# Fitting a minibinder to 1,4-dihydroxy-6-naphthoate synthase

How do you cover a surface that is partly oily and partly charged? That was the problem at this site on 1,4-dihydroxy-6-naphthoate synthase from Cyanophyceae. Aliphatic and aromatic side chains lay among carboxylates and exposed backbone, and burying a polar group without giving it a partner costs energy.

The target sequence: MSDDLACMIYADINENELAEKLRRLLSQKNYNASFFLDDNEILVIKNLSFDSIQRQQFPDGFLYFQQIIEIFPDETKTVSLENQIALVSRILQYLWSEGVPAVAACDYENKLPNNGGYKNTVIPWVNSERTKAHKYQD

The starting binder, 91 residues long: MAGKSRLQAALELMVNDAFRLLDDPESTIEEVIEQIRQALRAFRKLRGAEGIIEELREFVEEVSEELREKFPDDAERLIKYMEEQEEKILR

In silico complex, binder last:
Amino acid sequence: MSDDLACMIYADINENELAEKLRRLLSQKNYNASFFLDDNEILVIKNLSFDSIQRQQFPDGFLYFQQIIEIFPDETKTVSLENQIALVSRILQYLWSEGVPAVAACDYENKLPNNGGYKNTVIPWVNSERTKAHKYQD
Amino acid sequence: MAGKSRLQAALELMVNDAFRLLDDPESTIEEVIEQIRQALRAFRKLRGAEGIIEELREFVEEVSEELREKFPDDAERLIKYMEEQEEKILR
Repeated sequence: MSDDLACMIYADINENELAEKLRRLLSQKNYNASFFLDDNEILVIKNLSFDSIQRQQFPDGFLYFQQIIEIFPDETKTVSLENQIALVSRILQYLWSEGVPAVAACDYENKLPNNGGYKNTVIPWVNSERTKAHKYQD
Repeated sequence: MAGKSRLQAALELMVNDAFRLLDDPESTIEEVIEQIRQALRAFRKLRGAEGIIEELREFVEEVSEELREKFPDDAERLIKYMEEQEEKILR
């Protein structure tokens, strides 16, 4: 079963900015909330648990980030763990390089860079100075 | 998270969010369905973990009761969908 390779990435970024960044990273021609890449279905979902204060808490504030990126291997394909780690790592590292707080939840968290972003002091974290977020706040 | 995995903590919040939407008189059937789908996907990610099968069954049963109350005209079709997803997860 490929469901044990599924992942969700909590990302603290508004919907429009996330869509733009993912389009650029993944070379998507048309952006929808759902698309396929590297034999995975990728869904971007607003986090109903979003909380502007609780998201600041370390290390568990990620549960209250603005968006969730769900990554599900295509059931019709054989996806290796190595390729799945590479896909998730590429997304995480890109988001961090763009200043976006991001934390992965999955069965292979300890094989991801920076422990998937959890309990990690070197990745971006939520702060009160969010100039770009002010332009796209929902 | 007091000894819970990241996925378990996420699941708890998603289940709680589903019930919050069911209790909200202004929520739409589309919003409720989407949150139910999200919770079921999280259960799917966790299906091998201890106790998750029982929690899934409880989730489906409790949500079914709320759907019959909140959306009586659509409840049986939504319940059928959840039971089909539950069966796929248990497979």

Every structure and binding effect here was computed, and none has been tested by experiment. Each mutant was built on the best design so far, the current lead, and compared with it.

## R to K at position 6

The binder's R6, in its first helix, lay against the target's F62, A105 and Y118, formed a salt bridge with E109, and hydrogen-bonded to the backbone of A104 and N115. The mutant with K was predicted to be a far weaker hit than the current lead.

Lysine kept the salt bridge and much of the packing but lost the backbone bonds. Charge alone was apparently insufficient: arginine's guanidinium can donate hydrogen bonds in several directions at once.

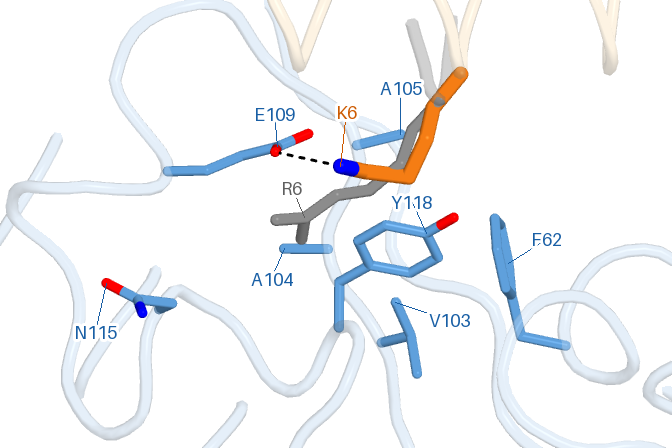
R to K at position 6 near target F62, A104, E109 and N115, with the old side chain gray, the new one orange and target residues blue. Throughout, dashed lines are the polar contacts of just the one model drawn; the text goes by what most predictions agree on, which may be fewer bonds.

## A to V at position 10, R to I at position 44

The binder's A10 touched target Y10, and R44, in the second helix, rested on target F72. Modeling the pair suggested poorer binding.

Valine still reached Y10, but isoleucine found no lasting contact, and the binder's K45 lost its salt bridge to target E70. Either change could have been responsible.

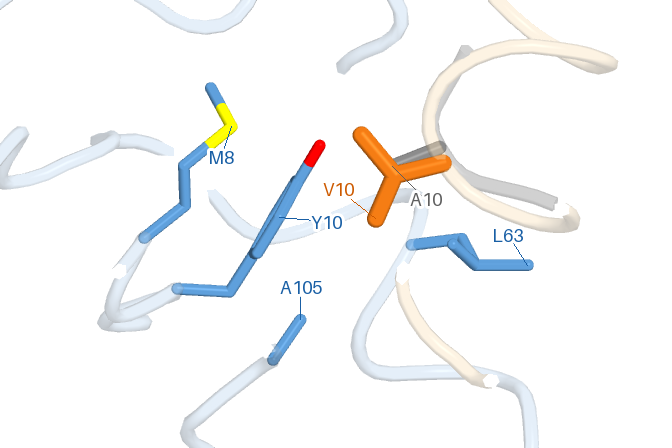
A to V at position 10, with target M8, Y10, L63 and A105.

## S to A at position 27, Q to V at position 38

Let's talk about S27, in a binder loop clear of the target, and Q38, which leaned on target I45 from the second helix. Changing both helped predicted binding, and this mutant became the current lead.

A27 stayed off the interface, while V38 kept the I45 contact. A hydrocarbon plausibly suited isoleucine better than an amide did, though neither change was tried alone.

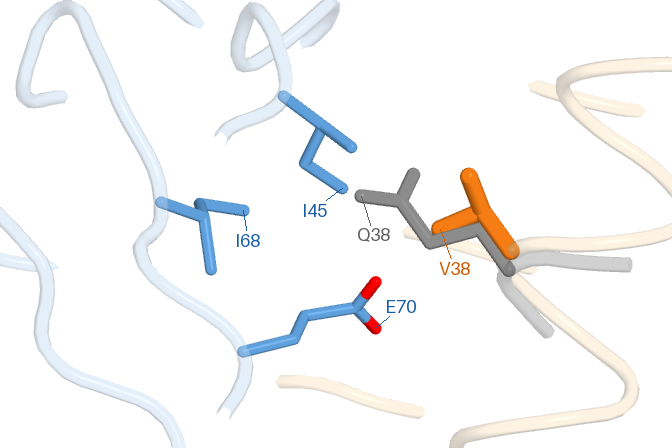
Q to V at position 38, with target I45, I68 and E70.

## R to F at position 41, A to S at position 42

The binder's R41 paired with target E70 and lay against F72, while A42 had no stable contact. As a variant of the current lead, this mutant was expected to bind far more weakly.

It could not be placed reliably on the target, so there were no new contacts to explain the result.

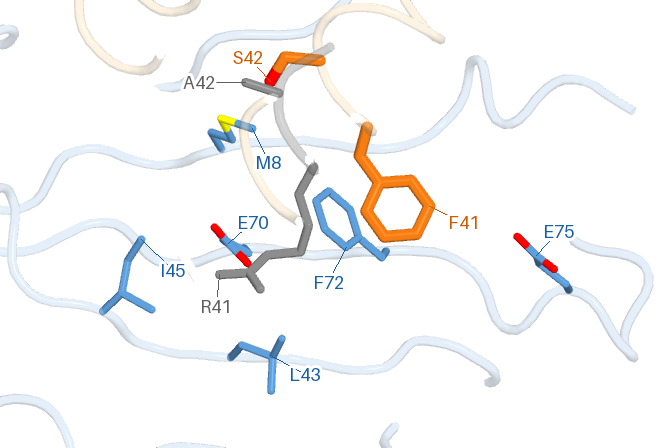
R to F at position 41 and A to S at position 42, with target L43, E70 and F72.

## R to N at positions 41 and 47

Both binder arginines made salt bridges, R41 to target E70 and the loop residue R47 to target D3. For predicted binding, replacing them was about neutral, and the lead stood.

N41 still touched F72, and N47 let go of the target. The binder's R37 took over the bridge to E70, which may have compensated.

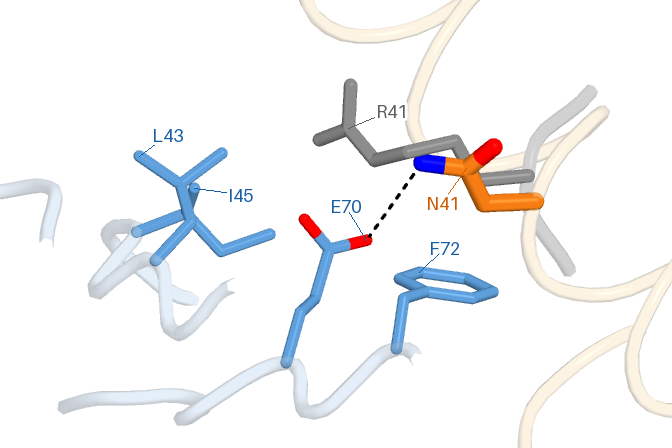
R to N at position 41, with target L43, I45, E70 and F72.

## D to Q at position 17, K to Y at position 45

The binder's D17 touched target L48 and hydrogen-bonded to the side chain and backbone of S49. K45 lay against target A6, M8 and F72 and paired with E70. The mutant was computed to be a much weaker hit.

Y45 retained the packing without the salt bridge. Q17 left S49 for the backbone of L48, which lost its bond to the binder's R20. Disrupting this polar network was a plausible cause, but tyrosine could also have contributed.

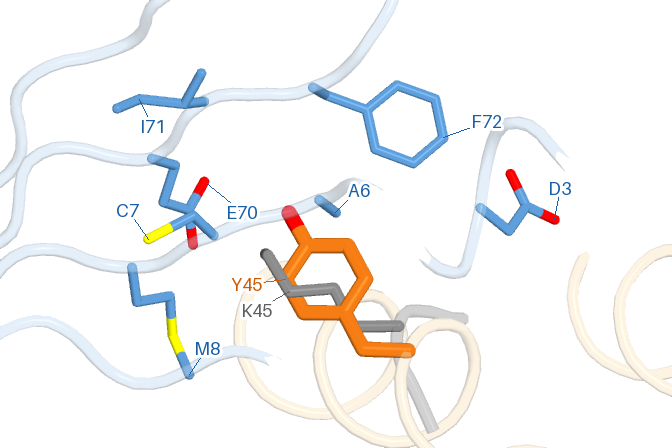
K to Y at position 45, with target A6, M8, E70 and F72.

## R to G at position 6, D to N at position 17

These changes replaced the binder's R6, with its network around target E109, and D17, the partner of target S49. The calculations suggested far poorer binding.

The binder shifted on the target. G6 offered only a backbone hydrogen bond to E109, and N17 just grazed S49. With both sites disturbed, their shares of the loss were unclear.

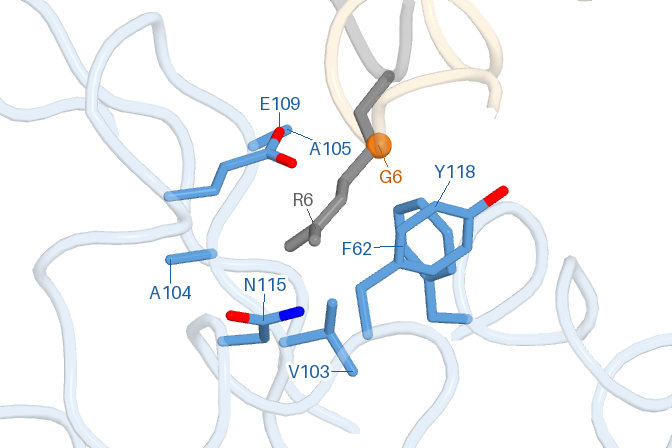
R to G at position 6, with target F62, A104, E109, N115 and Y118.

## R to Y at position 6

Let's consider tyrosine alone in place of the binder's R6, whose neighbors included the target's aromatic F62 and Y118. It hurt predicted binding badly.

Y6 contacted both rings and hydrogen-bonded to Y118, but gave up E109 and the backbone bonds. Aromatic packing seemingly could not replace arginine's polar interactions.

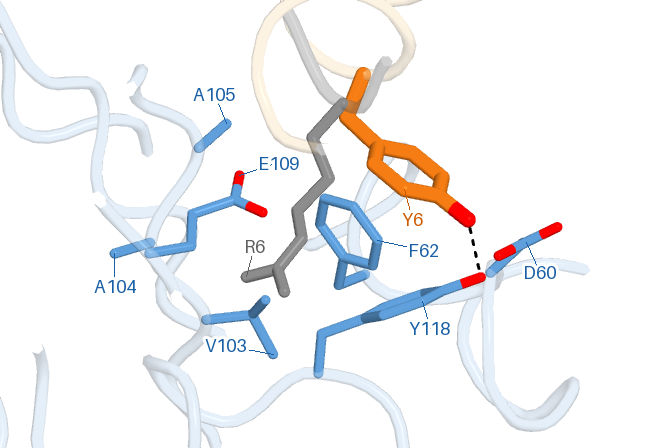
R to Y at position 6, with target F62, A104, E109 and Y118.

## R to N at position 47

The binder's R47, bridged to target D3, was now changed by itself. This variant of the current lead was a far weaker binder in the model.

N47 scarcely reached D3, and the distant binder R6 lost its bonds to the target backbone. Yet the same change had been tolerated alongside N41, so the missing salt bridge was not a sufficient explanation.

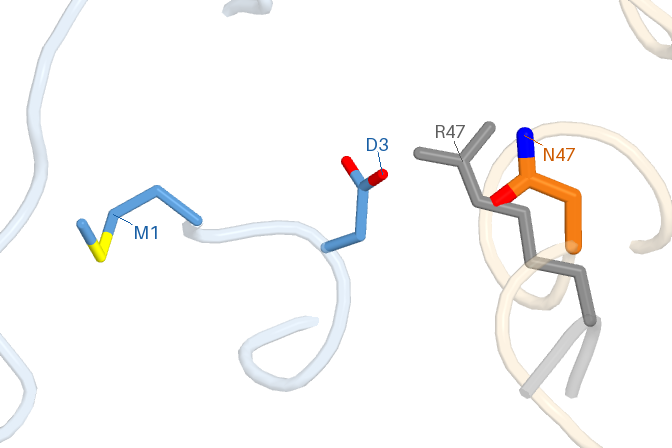
R to N at position 47, with target M1 and D3.

## R to K at position 20

The binder's R20, in the first helix, hydrogen-bonded to the backbone of target L48. For predicted binding, lysine here was very harmful.

K20 held no persistent contact, and the binder's R6 again lost its backbone bonds. Lysine probably lacked the reach or geometry to engage L48.

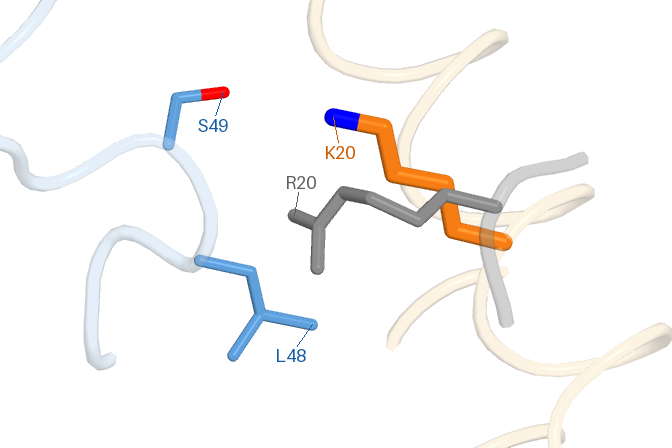
R to K at position 20, with target L48 and S49.

## L to D at position 7, A to L at position 9

In the binder's first helix, L7 rested on target A105 and C106, and A9 on target L63. The mutant was predicted to be a far weaker hit.

The binder moved, with L9 still on L63 and D7 disengaged. Aspartate may have been unwelcome near target D107, or leucine too bulky at position 9; the changes were not separated.

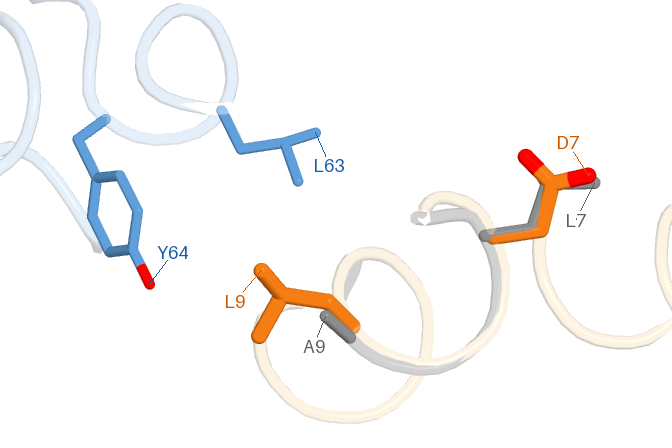
L to D at position 7 and A to L at position 9 near target L63 and Y64, with the old binder laid onto the new pose.

## K to Q at position 45

The binder's K45 lay against target A6, M8 and F72 and bridged to E70. Modeling glutamine suggested better binding, and this mutant became the current lead.

Q45 gave up the salt bridge but hydrogen-bonded to the backbone of A6, and the binder's L7 gained contact with target M8. A neutral amide likely cost less to bury here, while the binder's R41 still served E70.

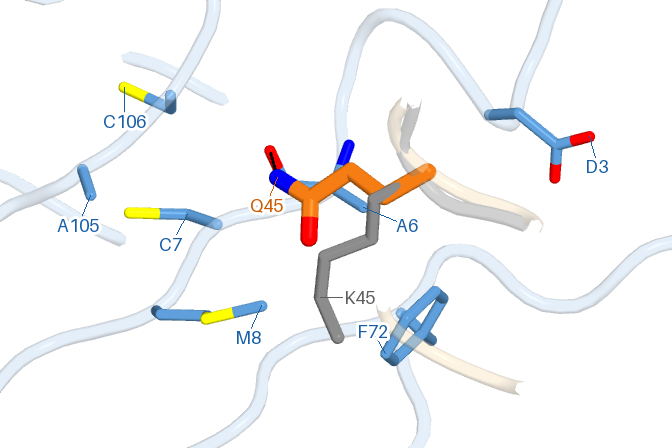
K to Q at position 45, with target A6, M8 and F72.

## A to M at position 10

Let's return to the binder's A10, against target Y10. Methionine hurt predicted binding severely.

M10 added contact with target M8, but the binder's M1 lost its hold on target D60 and F62. Extra bulk may have unseated the helix, consistent with the earlier valine-containing mutant.

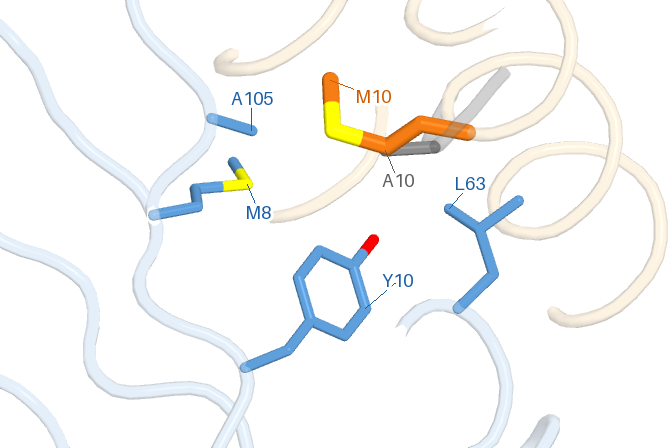
A to M at position 10, with target M8, Y10, L63 and A105.

## A to M at position 2, R to K at position 20

The binder's A2 sat in a loop without lasting target contact, while R20 held the backbone of target L48. This variant of the current lead was expected to be a weaker binder.

Neither new residue engaged the target, and the binder's M1 lost its bond to target D60. The earlier result with K20 made lysine the likelier cause.

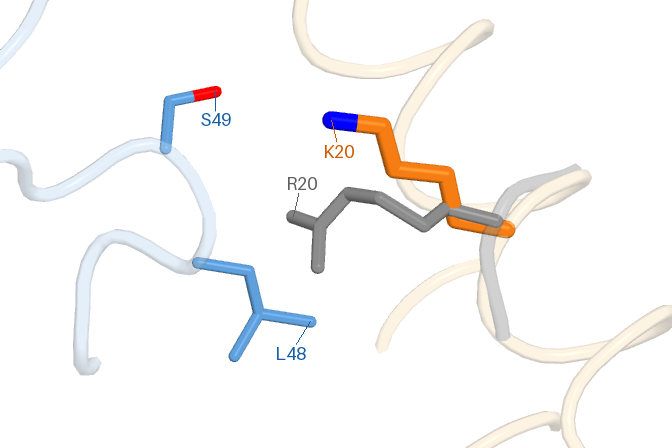
R to K at position 20, with target L48 and S49.

## A to M at position 2

Here only the binder's A2, which had no regular target partner, was changed. For predicted binding, this was inconsequential, and the lead stayed.

M2 also remained off the target, supporting the inference that lysine had caused the preceding loss.

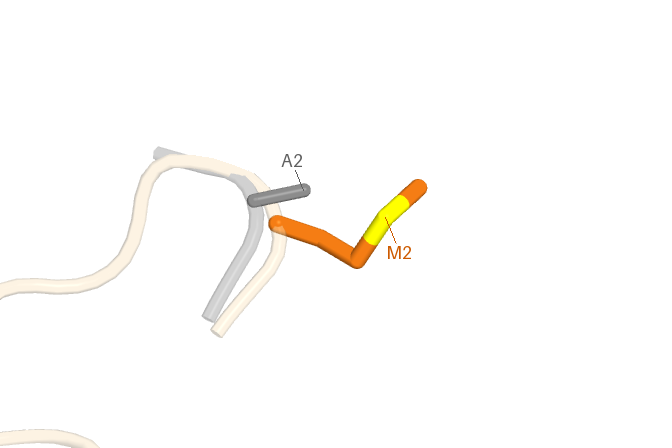
A to M at position 2, with no target residue close enough to draw.

## L to K at position 7

The binder's L7 now touched target M8, A105 and C106. With lysine, the mutant was predicted to be a hit comparable to the current lead, and was not adopted.

K7 preserved that packing, presumably through its hydrocarbon stem, and added a salt bridge to target D107. The cost of desolvating the charges may have offset the gain.

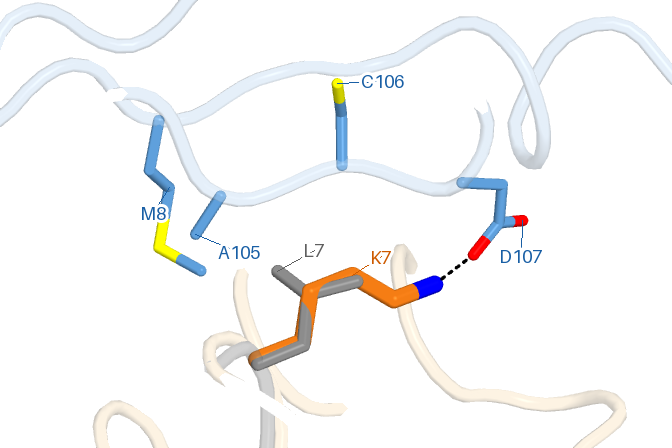
L to K at position 7, with target M8, A105, C106 and D107.

## What this target wants

The best design carried S to A at position 27, Q to V at position 38 and K to Q at position 45. It had a confidently modeled interface and was predicted to bind far better than the start.

Its sequence: MAGKSRLQAALELMVNDAFRLLDDPEATIEEVIEQIRVALRAFRQLRGAEGIIEELREFVEEVSEELREKFPDDAERLIKYMEEQEEKILR

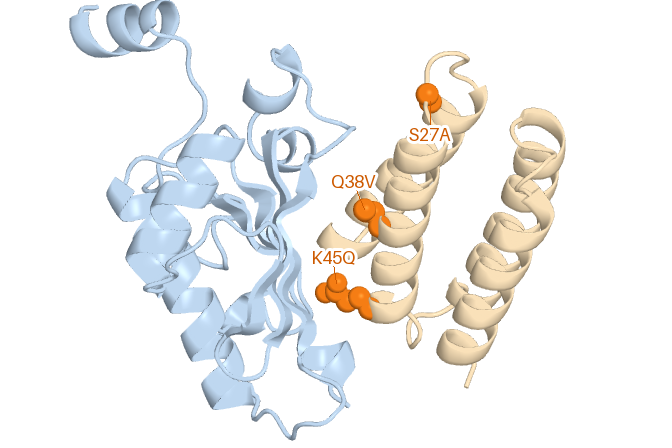
The final complex, with the target pale blue, the binder pale orange and the changed side chains as orange spheres.

On the binder's first helix, the predictions favored R6 for target E109 and the nearby backbone, and R20 for the backbone of target L48. They favored small alanine at position 10 and a long stem, leucine or lysine, at position 7. Binder D17 against target S49 and A9 against target L63 looked worth keeping, although neither was changed alone.

On the second helix, they favored neutral Q45 against the backbone of target A6 and, less certainly, nonpolar V38 on target I45. Binder R41, R44 and R47 met the target's acidic groups, with mixed evidence on how necessary each was. The predictions argued against substituting lysine for R6 or R20, adding bulk at position 10, or assuming that another salt bridge would improve binding.